The binder covers a surface of YafP, a putative bacterial N-acetyltransferase, where helices meet strands and loops, and where aromatic side chains mingle with charged ones. The binder itself is a nanobody.

Target sequence: MEYRVRHSITDAEDVSMLSRLMHESVHGVADSAYSAEERAAWSPAPRDGEEARERFAGQHVWIAEDDEGPCAFMTLKDDGYLDFAYALPRAAGRGAAGRVYDALEAWARAEGVGTLTSDISLVARPFMEKRGWHVLRKQENVVGEVILINFRMEKNLSAEV

Starting nanobody: QVQLQESGGGLVQPGGSLRLSCAASGSISSIIALGWYRQVPGKERELVATIASSGTTKFADSARGRFTISRGNAKNTVYLQMNNLKPEDTAVYYCWSLQNFSTLRQTWGQGTQVTVSS

The two are predicted to dock like this:
């Protein structure tokens, strides 16, 4: 499958589409690593409106598209925080996330970002480790009776060879 | 961004009661859980109680039956009512919040001292 990757600053139309992609990704790709109850705590419904716009505001976004449309995306804040990273089930394990990530990292290096950081899910951790990220700490996120595990991770871009 | 400000700590005698308050400000619409952790010097922070946006609560075993947790108006304030306090409840109590529109991120208050002694 060949993917087209585009880069932009997130706008209102993107927010609705990205929120839906996130929700579908959580409930599709993550189900092998998380229970239905854990997924519901993570994303009970797609978010939109003013709350969603606030969370995406001013971030750079990279979106992979296939013949059926947008299927994977990542976002980066100006300080190097990778805020969103999701792929639909049809794109999972098929290289879309890698294409999106490569574009994001290339941009970050060109812009002089020294370190990338994020709070990375159990599912995404192997993907990030293969790309040179390392775990700083394991985190327990309590939501009612559910505990969601993620990891603070980073990659130093300044240490080039 | 979310900021958390605790109040209500202090000195209390064994068997007494204390009510902690925490006010959240900033991007509070992203908060999906609020709660309290505590820390004794030399030990790791430990859960005391949490309350999710749904209203579902969780308590540490040491707190169950003695402490209650509740939310104030507009999901931006959380209270911890501590009854029948014991010397082992002496700790710094931290307000804690969890935000979720993207990654799950935790935010911590500065802490308020609770001392239970005669």
């Amino acid at each position: 499958m060949e993917y087209r990757v585009r880069h932009s600053i997130t706008d209102a139309e993107d927010v609705s589409m990205l929120s839906r992609l996130m929700h579908e990704s959580v409930h599709g790709v993550a189900d092998s690593a998380y229970s239905a109850e854990e997924r519901a705590a993570w994303s009970p419904a797609p978010r939109d409106g003013e709350e969603a716009r606030e969370r995406f505001a001013g971030q750079h976004v990279w979106i992979a598209e296939d013949d059926e449309g947008p299927c994977a995306f990542m976002t980066l804040k100006d300080d190097g925080y990778l805020d969103f990273a999701y792929a639909l089930p049809r794109a999972a394990g098929r290289g879309a996330a890698g294409r999106v990530y490569d574009a994001l990292e290339a941009w970050a290096r060109a812009e002089g970002v020294g370190t990338l950081t994020s709070d990375i899910s159990l599912v995404a951790r192997p993907f990030m480790e293969k790309r040179g990220w390392h775990v700083l700490r394991k985190q327990e996120n309590v939501v009612g009776e559910v505990i969601l595990i993620n990891f603070r991770m980073e990659k130093n871009l300044s240490a080039e060879v | 961004q979310v900021q958390l400000q605790e109040s209500g700590g202090g000195l209390v005698q064994p068997g007494g009661s204390l009510r902690l308050s925490c006010a959240a400000s900033g991007s509070i619409s992203s908060i999906i859980a609020l709660g309290w952790y505590r820390q004794v010097p030399g030990k790791e922070r430990e859960l005391v109680a949490t309350i999710a946006s749904s209203g579902t609560t969780k308590f540490a075993d040491s707190a169950r039956g003695r402490f209650t947790i509740s939310r104030g108006n507009a999901k931006n304030t959380v209270y911890l009512q501590m009854n029948n306090l014991k010397p082992e409840d002496t700790a710094v109590y931290y307000c804690w919040s969890l935000q979720n529109f993207s990654t799950l991120r935790q935010t911590w208050g500065q802490g308020t001292q609770v001392t239970v002694s005669s």

All structures and effects here come from comparing computed models, with nothing measured. Numbering runs sequentially along each chain rather than by an antibody scheme, and replaced residues always belong to the binder.

Round one puts aspartate in place of Ser29 in CDR1 and arginine in place of Ser102 in CDR3. Ser29 touches the target's Glu51, and Ser102 its Arg55, Asp83, Phe84 and Tyr86. Carrying both, the binder forms a far weaker predicted interaction than the starting design. No reliable binding arrangement emerges, perhaps because arginine cannot fit where Ser102 sits.

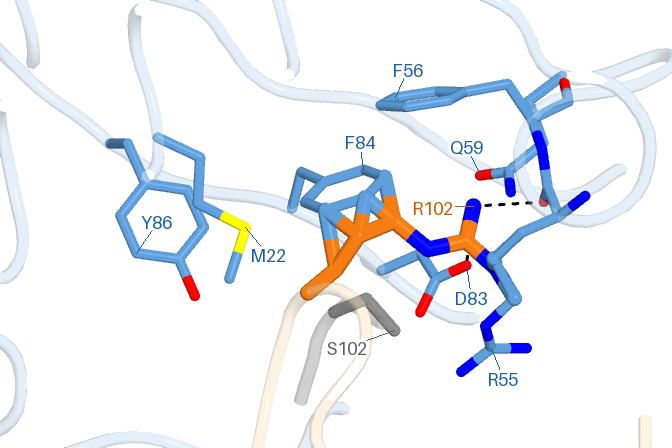
Arginine (orange) in place of Ser102 (gray), with target residues in blue, including Arg55, Asp83 and Phe84. Each close-up shows one of several predicted models, with close polar atoms joined by dashes; a bond that most other predictions lack is treated as absent in the text.

Round two tries glycine in place of Ser54, a CDR2 residue without lasting contacts, and asparagine in place of CDR3's Thr103, which hydrogen-bonds to target Tyr81 and touches Asp119. If we introduce these, we see tighter predicted binding, and both are kept. Asn103 bonds to the target's Ser118 and the backbone of Leu82, Asp83 and Asp119. Since Gly54 stays uninvolved, the amide, both a hydrogen-bond donor and acceptor, is the likelier cause.

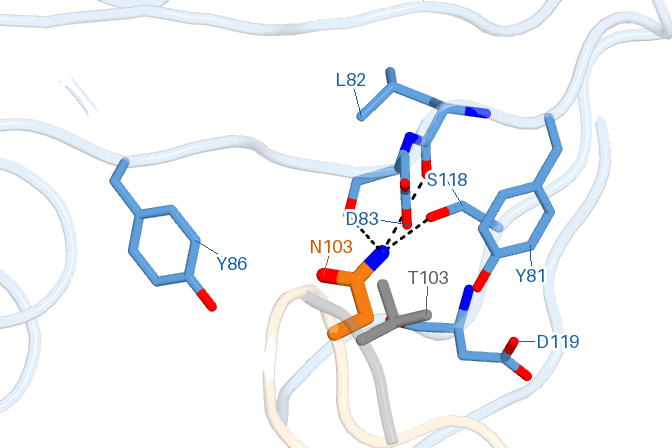
Asparagine in place of Thr103, with target Tyr81, Leu82, Asp83 and Ser118.

Next come phenylalanine in place of Ala33, which grazes target Val142 and Val143 from CDR1, and glutamine in place of CDR3's Asn100, which bonds to target Arg47 and the Trp42 backbone. If these go ahead, the best design so far remains much the better predicted binder. The variant cannot be placed reliably, so contacts offer no explanation.

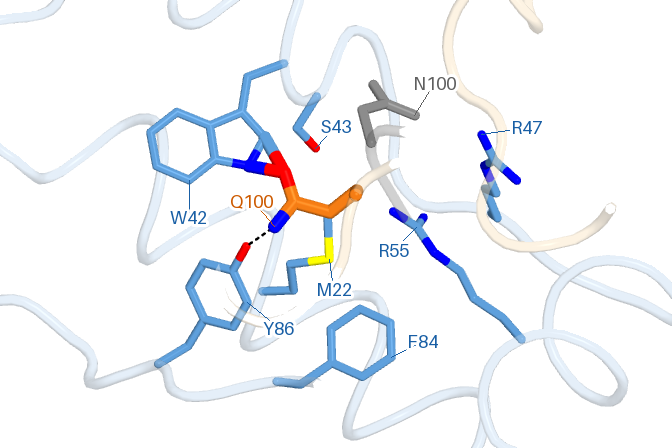
Glutamine in place of Asn100, with target Trp42 and Arg47.

Round four brings valine in place of Thr56, which rests on target Gly144 from CDR2, and aspartate in place of Gln99, which has no regular partner from its CDR3 position. Predicted affinity improves, and both carry forward. Val56 keeps the same contact, while Asp99 forms a salt bridge with target Arg55, plausibly the source of the gain. Nearby, binder Phe101 now reaches target Met22.

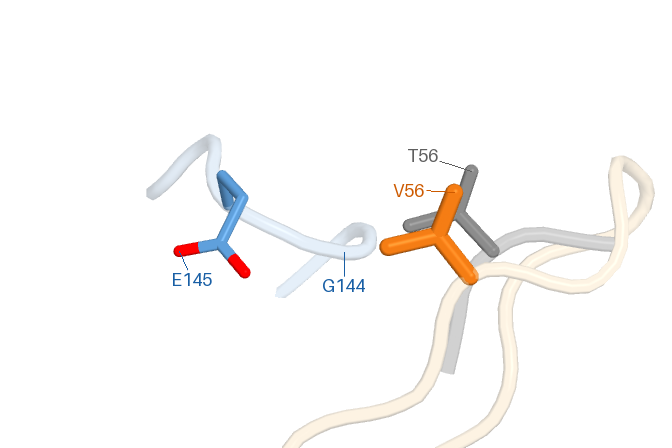
Valine in place of Thr56, with target Gly144 and Glu145.

Round five tests serine in place of Asn100, now bonded to target Ala41, Trp42 and Arg47, and tryptophan in place of CDR3's Arg105, which lies on target Tyr81 near the similarly charged Lys77 and Arg152. Relative to the best design so far, modelled binding deteriorates sharply. Trp105 removes the charge conflict, but Ser100 misses the Ala41 backbone bond, and binder Phe101 leaves target Met22. The loop may be less well seated.

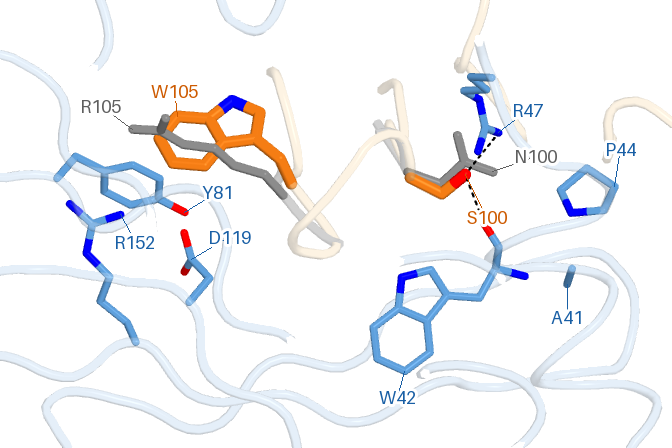
Serine in place of Asn100 and tryptophan in place of Arg105, with target Trp42, Arg47 and Tyr81.

Round six has tryptophan in place of Ile32 in CDR1 and tyrosine in place of Ala52 in CDR2, where both originals touch target Val143. With these, the models suggest, the binder may well bind far less avidly. Both rings meet Val143, and Tyr52 bonds to the target's Gly144 backbone, but binder Val56 and Trp96 lose their contacts. The bulk may displace neighbours.

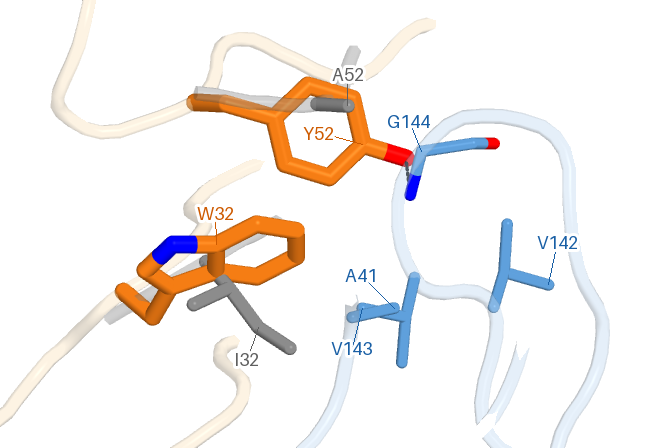
Tyrosine in place of Ala52 and tryptophan in place of Ile32, with target Val142, Val143 and Gly144.

Round seven puts leucine in place of Phe101 and serine in place of Leu104, both in CDR3. Phe101 nestles among the target's Met22, Arg47, Ala52, Arg55, Phe56 and Phe84, and Leu104 against its Trp42 and Leu148. Carrying this pair, the binder forms a much weaker computed interaction. Leu101 reaches only the arginines, and Ser104 retains just a backbone bond to target Asn150. Lost hydrophobic packing at either site could be responsible.

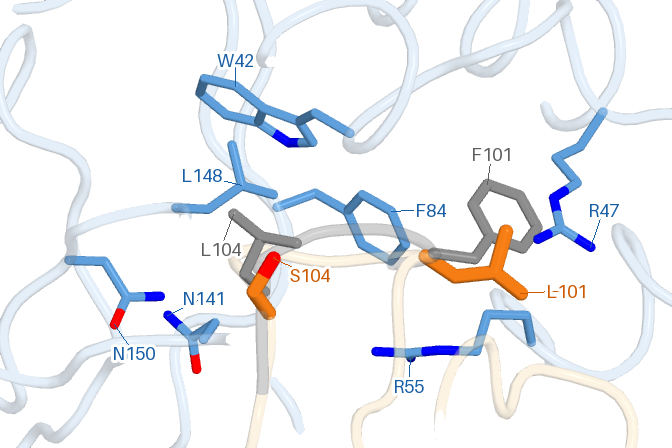
Leucine in place of Phe101 and serine in place of Leu104, with target Trp42, Arg55 and Leu148.

Then come methionine in place of Ile32 and valine in place of CDR2's Lys58, which touch target Val143 and Val142 respectively. If we make these replacements, we see far looser predicted binding. Met32 adds target Ala41 and Val58 adds Gly144, yet binder Ala52 and Trp96 lose hold of the two target valines, apparently a poor trade.

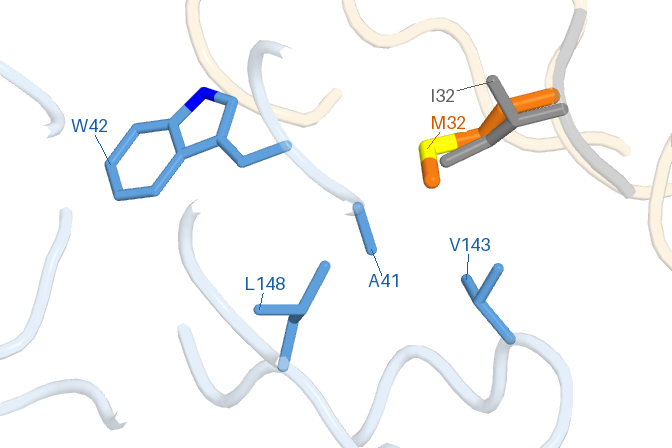
Methionine in place of Ile32, with target Ala41 and Val143.

Round nine tries asparagine in place of Ser102, which bonds to target Trp42, Asp83 and Tyr86, and glutamine in place of Arg105, still on target Tyr81. If these go ahead, the best design so far is expected to remain the better binder. Gln105 sheds the repulsion, but Asn102 presses on target Arg55, while binder Phe101 loses its bond to that arginine and its contact with target Met22. Crowding may outweigh the charge relief.

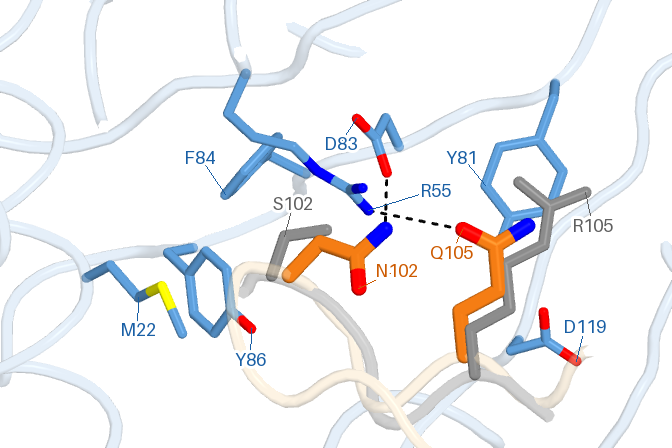
Asparagine in place of Ser102 and glutamine in place of Arg105, with target Arg55, Tyr81 and Asp83.

Round ten pairs phenylalanine in place of Trp96, which leans on target Val142 from CDR3, with threonine in place of Ser102, beside target Asp83 and Phe84. Computed affinity worsens greatly. Phe96 makes no lasting contact, and Thr102 pushes against target Arg55 as binder Phe101 again leaves target Met22. Either the smaller ring or the extra methyl could be at fault.

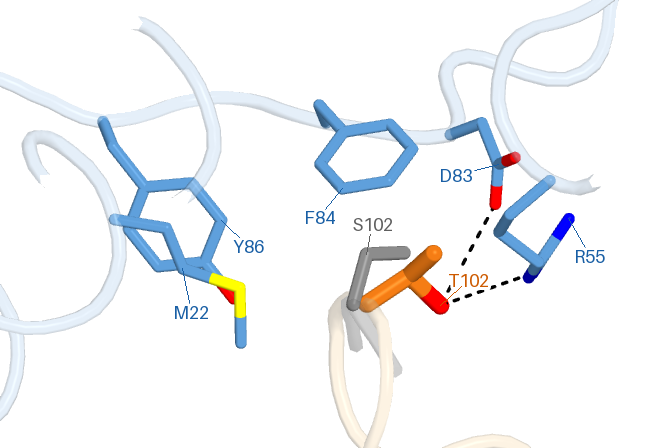
Threonine in place of Ser102, with target Arg55, Asp83 and Phe84.

Round eleven puts glycine in place of Ile32, which touches target Val143, and threonine back in place of Val56, on target Gly144. Relative to the best design so far, predicted binding improves, and both are kept. Gly32 only brushes Val143, and Thr56 still meets Gly144. Some contacts elsewhere disappear, so the contacts do not explain this gain.

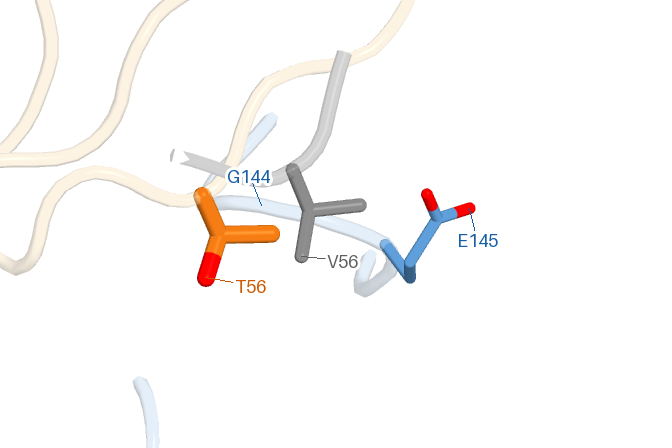
Threonine in place of Val56, with target Gly144 and Glu145.

Round twelve tests serine in place of Asp99, the partner of target Arg55, and tyrosine in place of Asn103, bonded to target Tyr81, Leu82, Asp83 and Ser118. With these, the binder is predicted to hold on far less avidly. The salt bridge vanishes, and Tyr103 swaps those bonds for contacts including target Trp42, Ala85 and Tyr86. The added packing seems unable to replace the polar links.

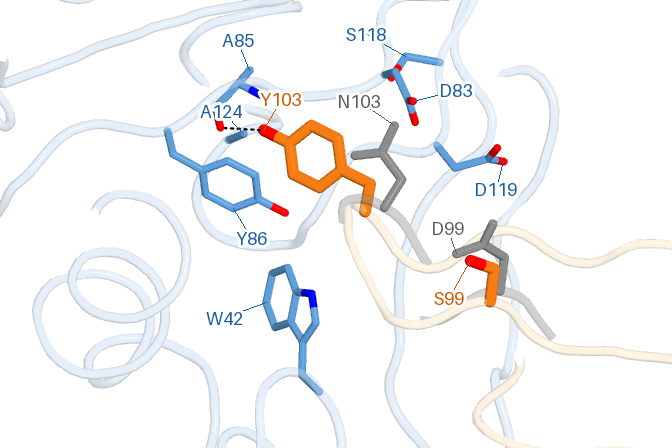
Tyrosine in place of Asn103 and serine in place of Asp99, with target Trp42, Ala85 and Tyr86.

Round thirteen combines leucine in place of Phe101, whose pocket includes target Met22 and Phe56, with threonine in place of Ser102, bonded to the target's Asp83 backbone. Carrying them, the binder makes a far weaker modelled interaction. Leu101 again touches only target Arg47 and Arg55, and Thr102 loses the Asp83 bond. One side chain is probably too small and the other too large.

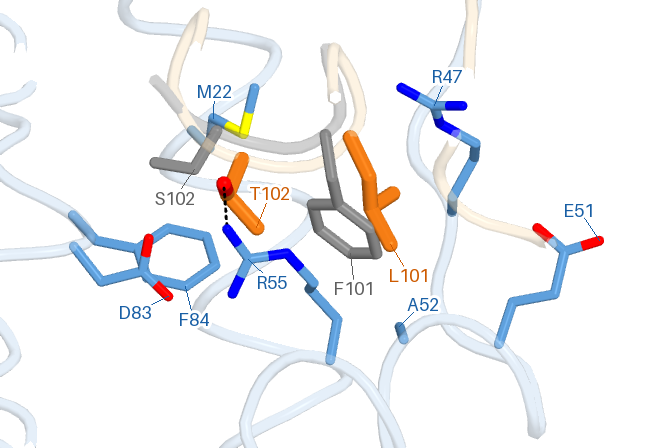
Threonine in place of Ser102 and leucine in place of Phe101, with target Met22, Arg55 and Phe84.

Next are valine in place of Thr56, on target Gly144, and proline in place of Phe101, in that same pocket. If we introduce both, we see much looser computed binding. Val56 keeps its contact, but Pro101 reaches only target Met22 and Arg47. Because Val56 featured in an earlier improvement, the lost aromatic ring and constrained backbone are the likelier causes.

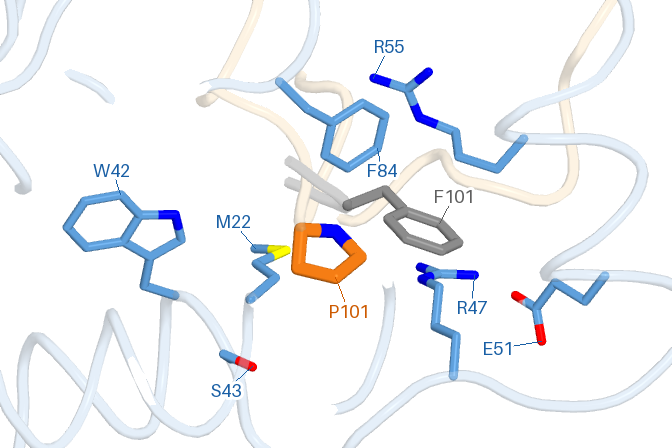
Proline in place of Phe101, with target Met22, Arg47 and Phe84.

Round fifteen brings lysine in place of Asn103, with its bonds around target Asp83 and Ser118, and glutamate in place of Leu104, which touches target Trp42, Asn141 and Leu148. If these go ahead, the best design so far stays far ahead in predicted binding. No dependable complex emerges, possibly because burying two charges is costly.

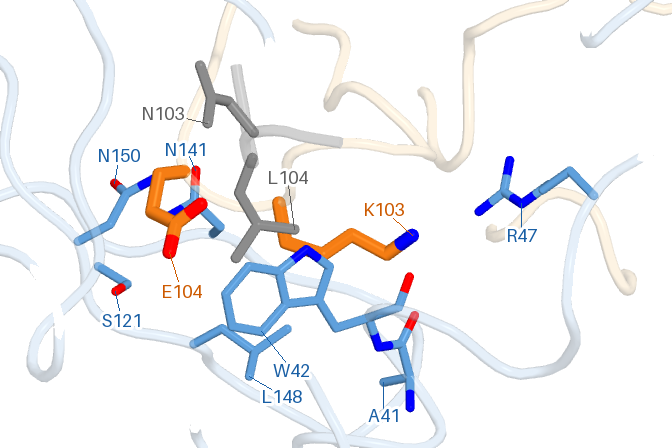
Lysine in place of Asn103 and glutamate in place of Leu104, laid onto the earlier design's pose, with target Trp42, Asn141 and Leu148.

Round sixteen has asparagine in place of CDR3's Leu98, which lies against target Asn141, and alanine in place of the pocket-filling Phe101. Predicted affinity falls steeply. Asn98 bonds to the target's Val142 backbone, but Ala101 touches only target Arg55, presumably leaving the pocket largely empty.

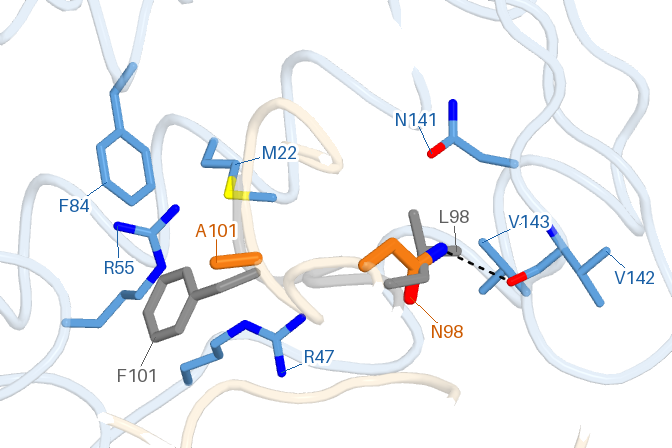
Alanine in place of Phe101 and asparagine in place of Leu98, with target Arg55, Phe84 and Val142.

Round seventeen tries leucine in place of CDR1's Ser30, which skims target Arg55, and tryptophan in place of Leu98, on target Asn141. Against the best design so far, modelled binding deteriorates badly. Both newcomers gain contacts, Leu30 with target Arg47 and Glu51, and Trp98 with target Ala41, Val143 and Leu148. However, binder Thr50 and Trp96 come off target Val142, again suggesting that bulk disturbs the existing fit.

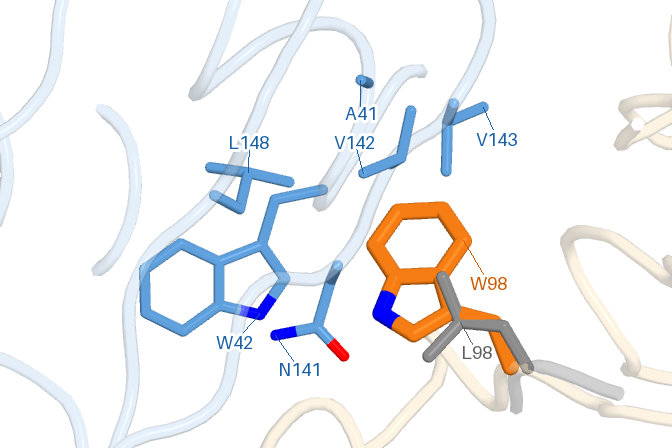
Tryptophan in place of Leu98, with target Ala41, Asn141 and Val143.

Round eighteen puts glutamate in place of Asn100, bonded to target Ala41 and Arg47, and histidine in place of Ser102, tucked against target Phe84. With these, the models indicate, the binder may well bind much less avidly. Glu100 gives up its bonds and touches target Val143, while His102 wedges among target Met22, Asp83, Phe84 and Tyr86. Binder Asn103 loses target Leu82 and Ser118, suggesting a shifted loop.

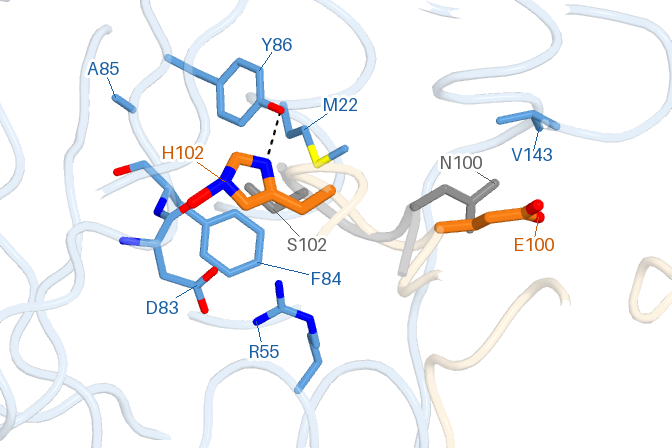
Histidine in place of Ser102 and glutamate in place of Asn100, with target Asp83, Phe84 and Val143.

The best design overall is the one from round eleven, predicted to bind far better than the start, with a confidently modelled interface. It carries glycine in place of both Ile32 and Ser54, aspartate in place of Gln99 and asparagine in place of Thr103.

Final nanobody: QVQLQESGGGLVQPGGSLRLSCAASGSISSIGALGWYRQVPGKERELVATIASGGTTKFADSARGRFTISRGNAKNTVYLQMNNLKPEDTAVYYCWSLDNFSNLRQTWGQGTQVTVSS

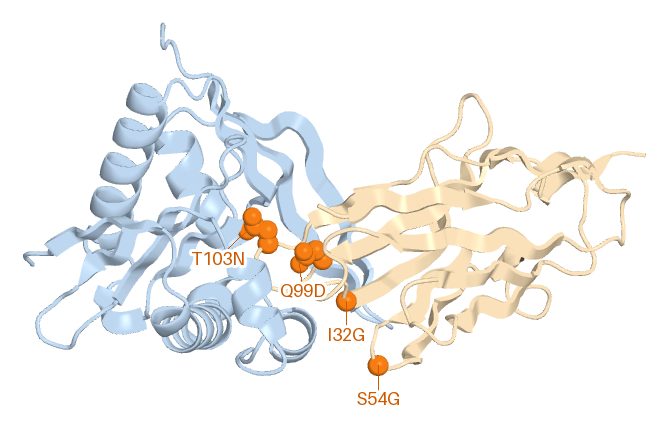
The whole final complex, with the target pale blue, the binder pale orange and side chains that differ from the start as orange spheres.

Because replacements came in pairs, the preferences at single positions are inferences, but the predictions favor an interface carried by CDR3. On the binder, that means aspartate at 99 facing target Arg55, asparagines at 100 and 103 to hydrogen-bond with the target's backbone and side chains, phenylalanine at 101 to fill the pocket, a small serine at 102, and hydrophobic leucine at 104. Around this core, they favor keeping binder Trp96 on target Val142, with small residues at binder positions 32 and 52.

The predictions argue against shrinking binder residue 101, enlarging 102, charging 103 and 104 together, or adding bulk beside target Val142 and Val143. Neither design that removes the apparent repulsion at binder Arg105 comes out ahead, and extra contacts bring no predicted benefit when they unseat the packing on those valines.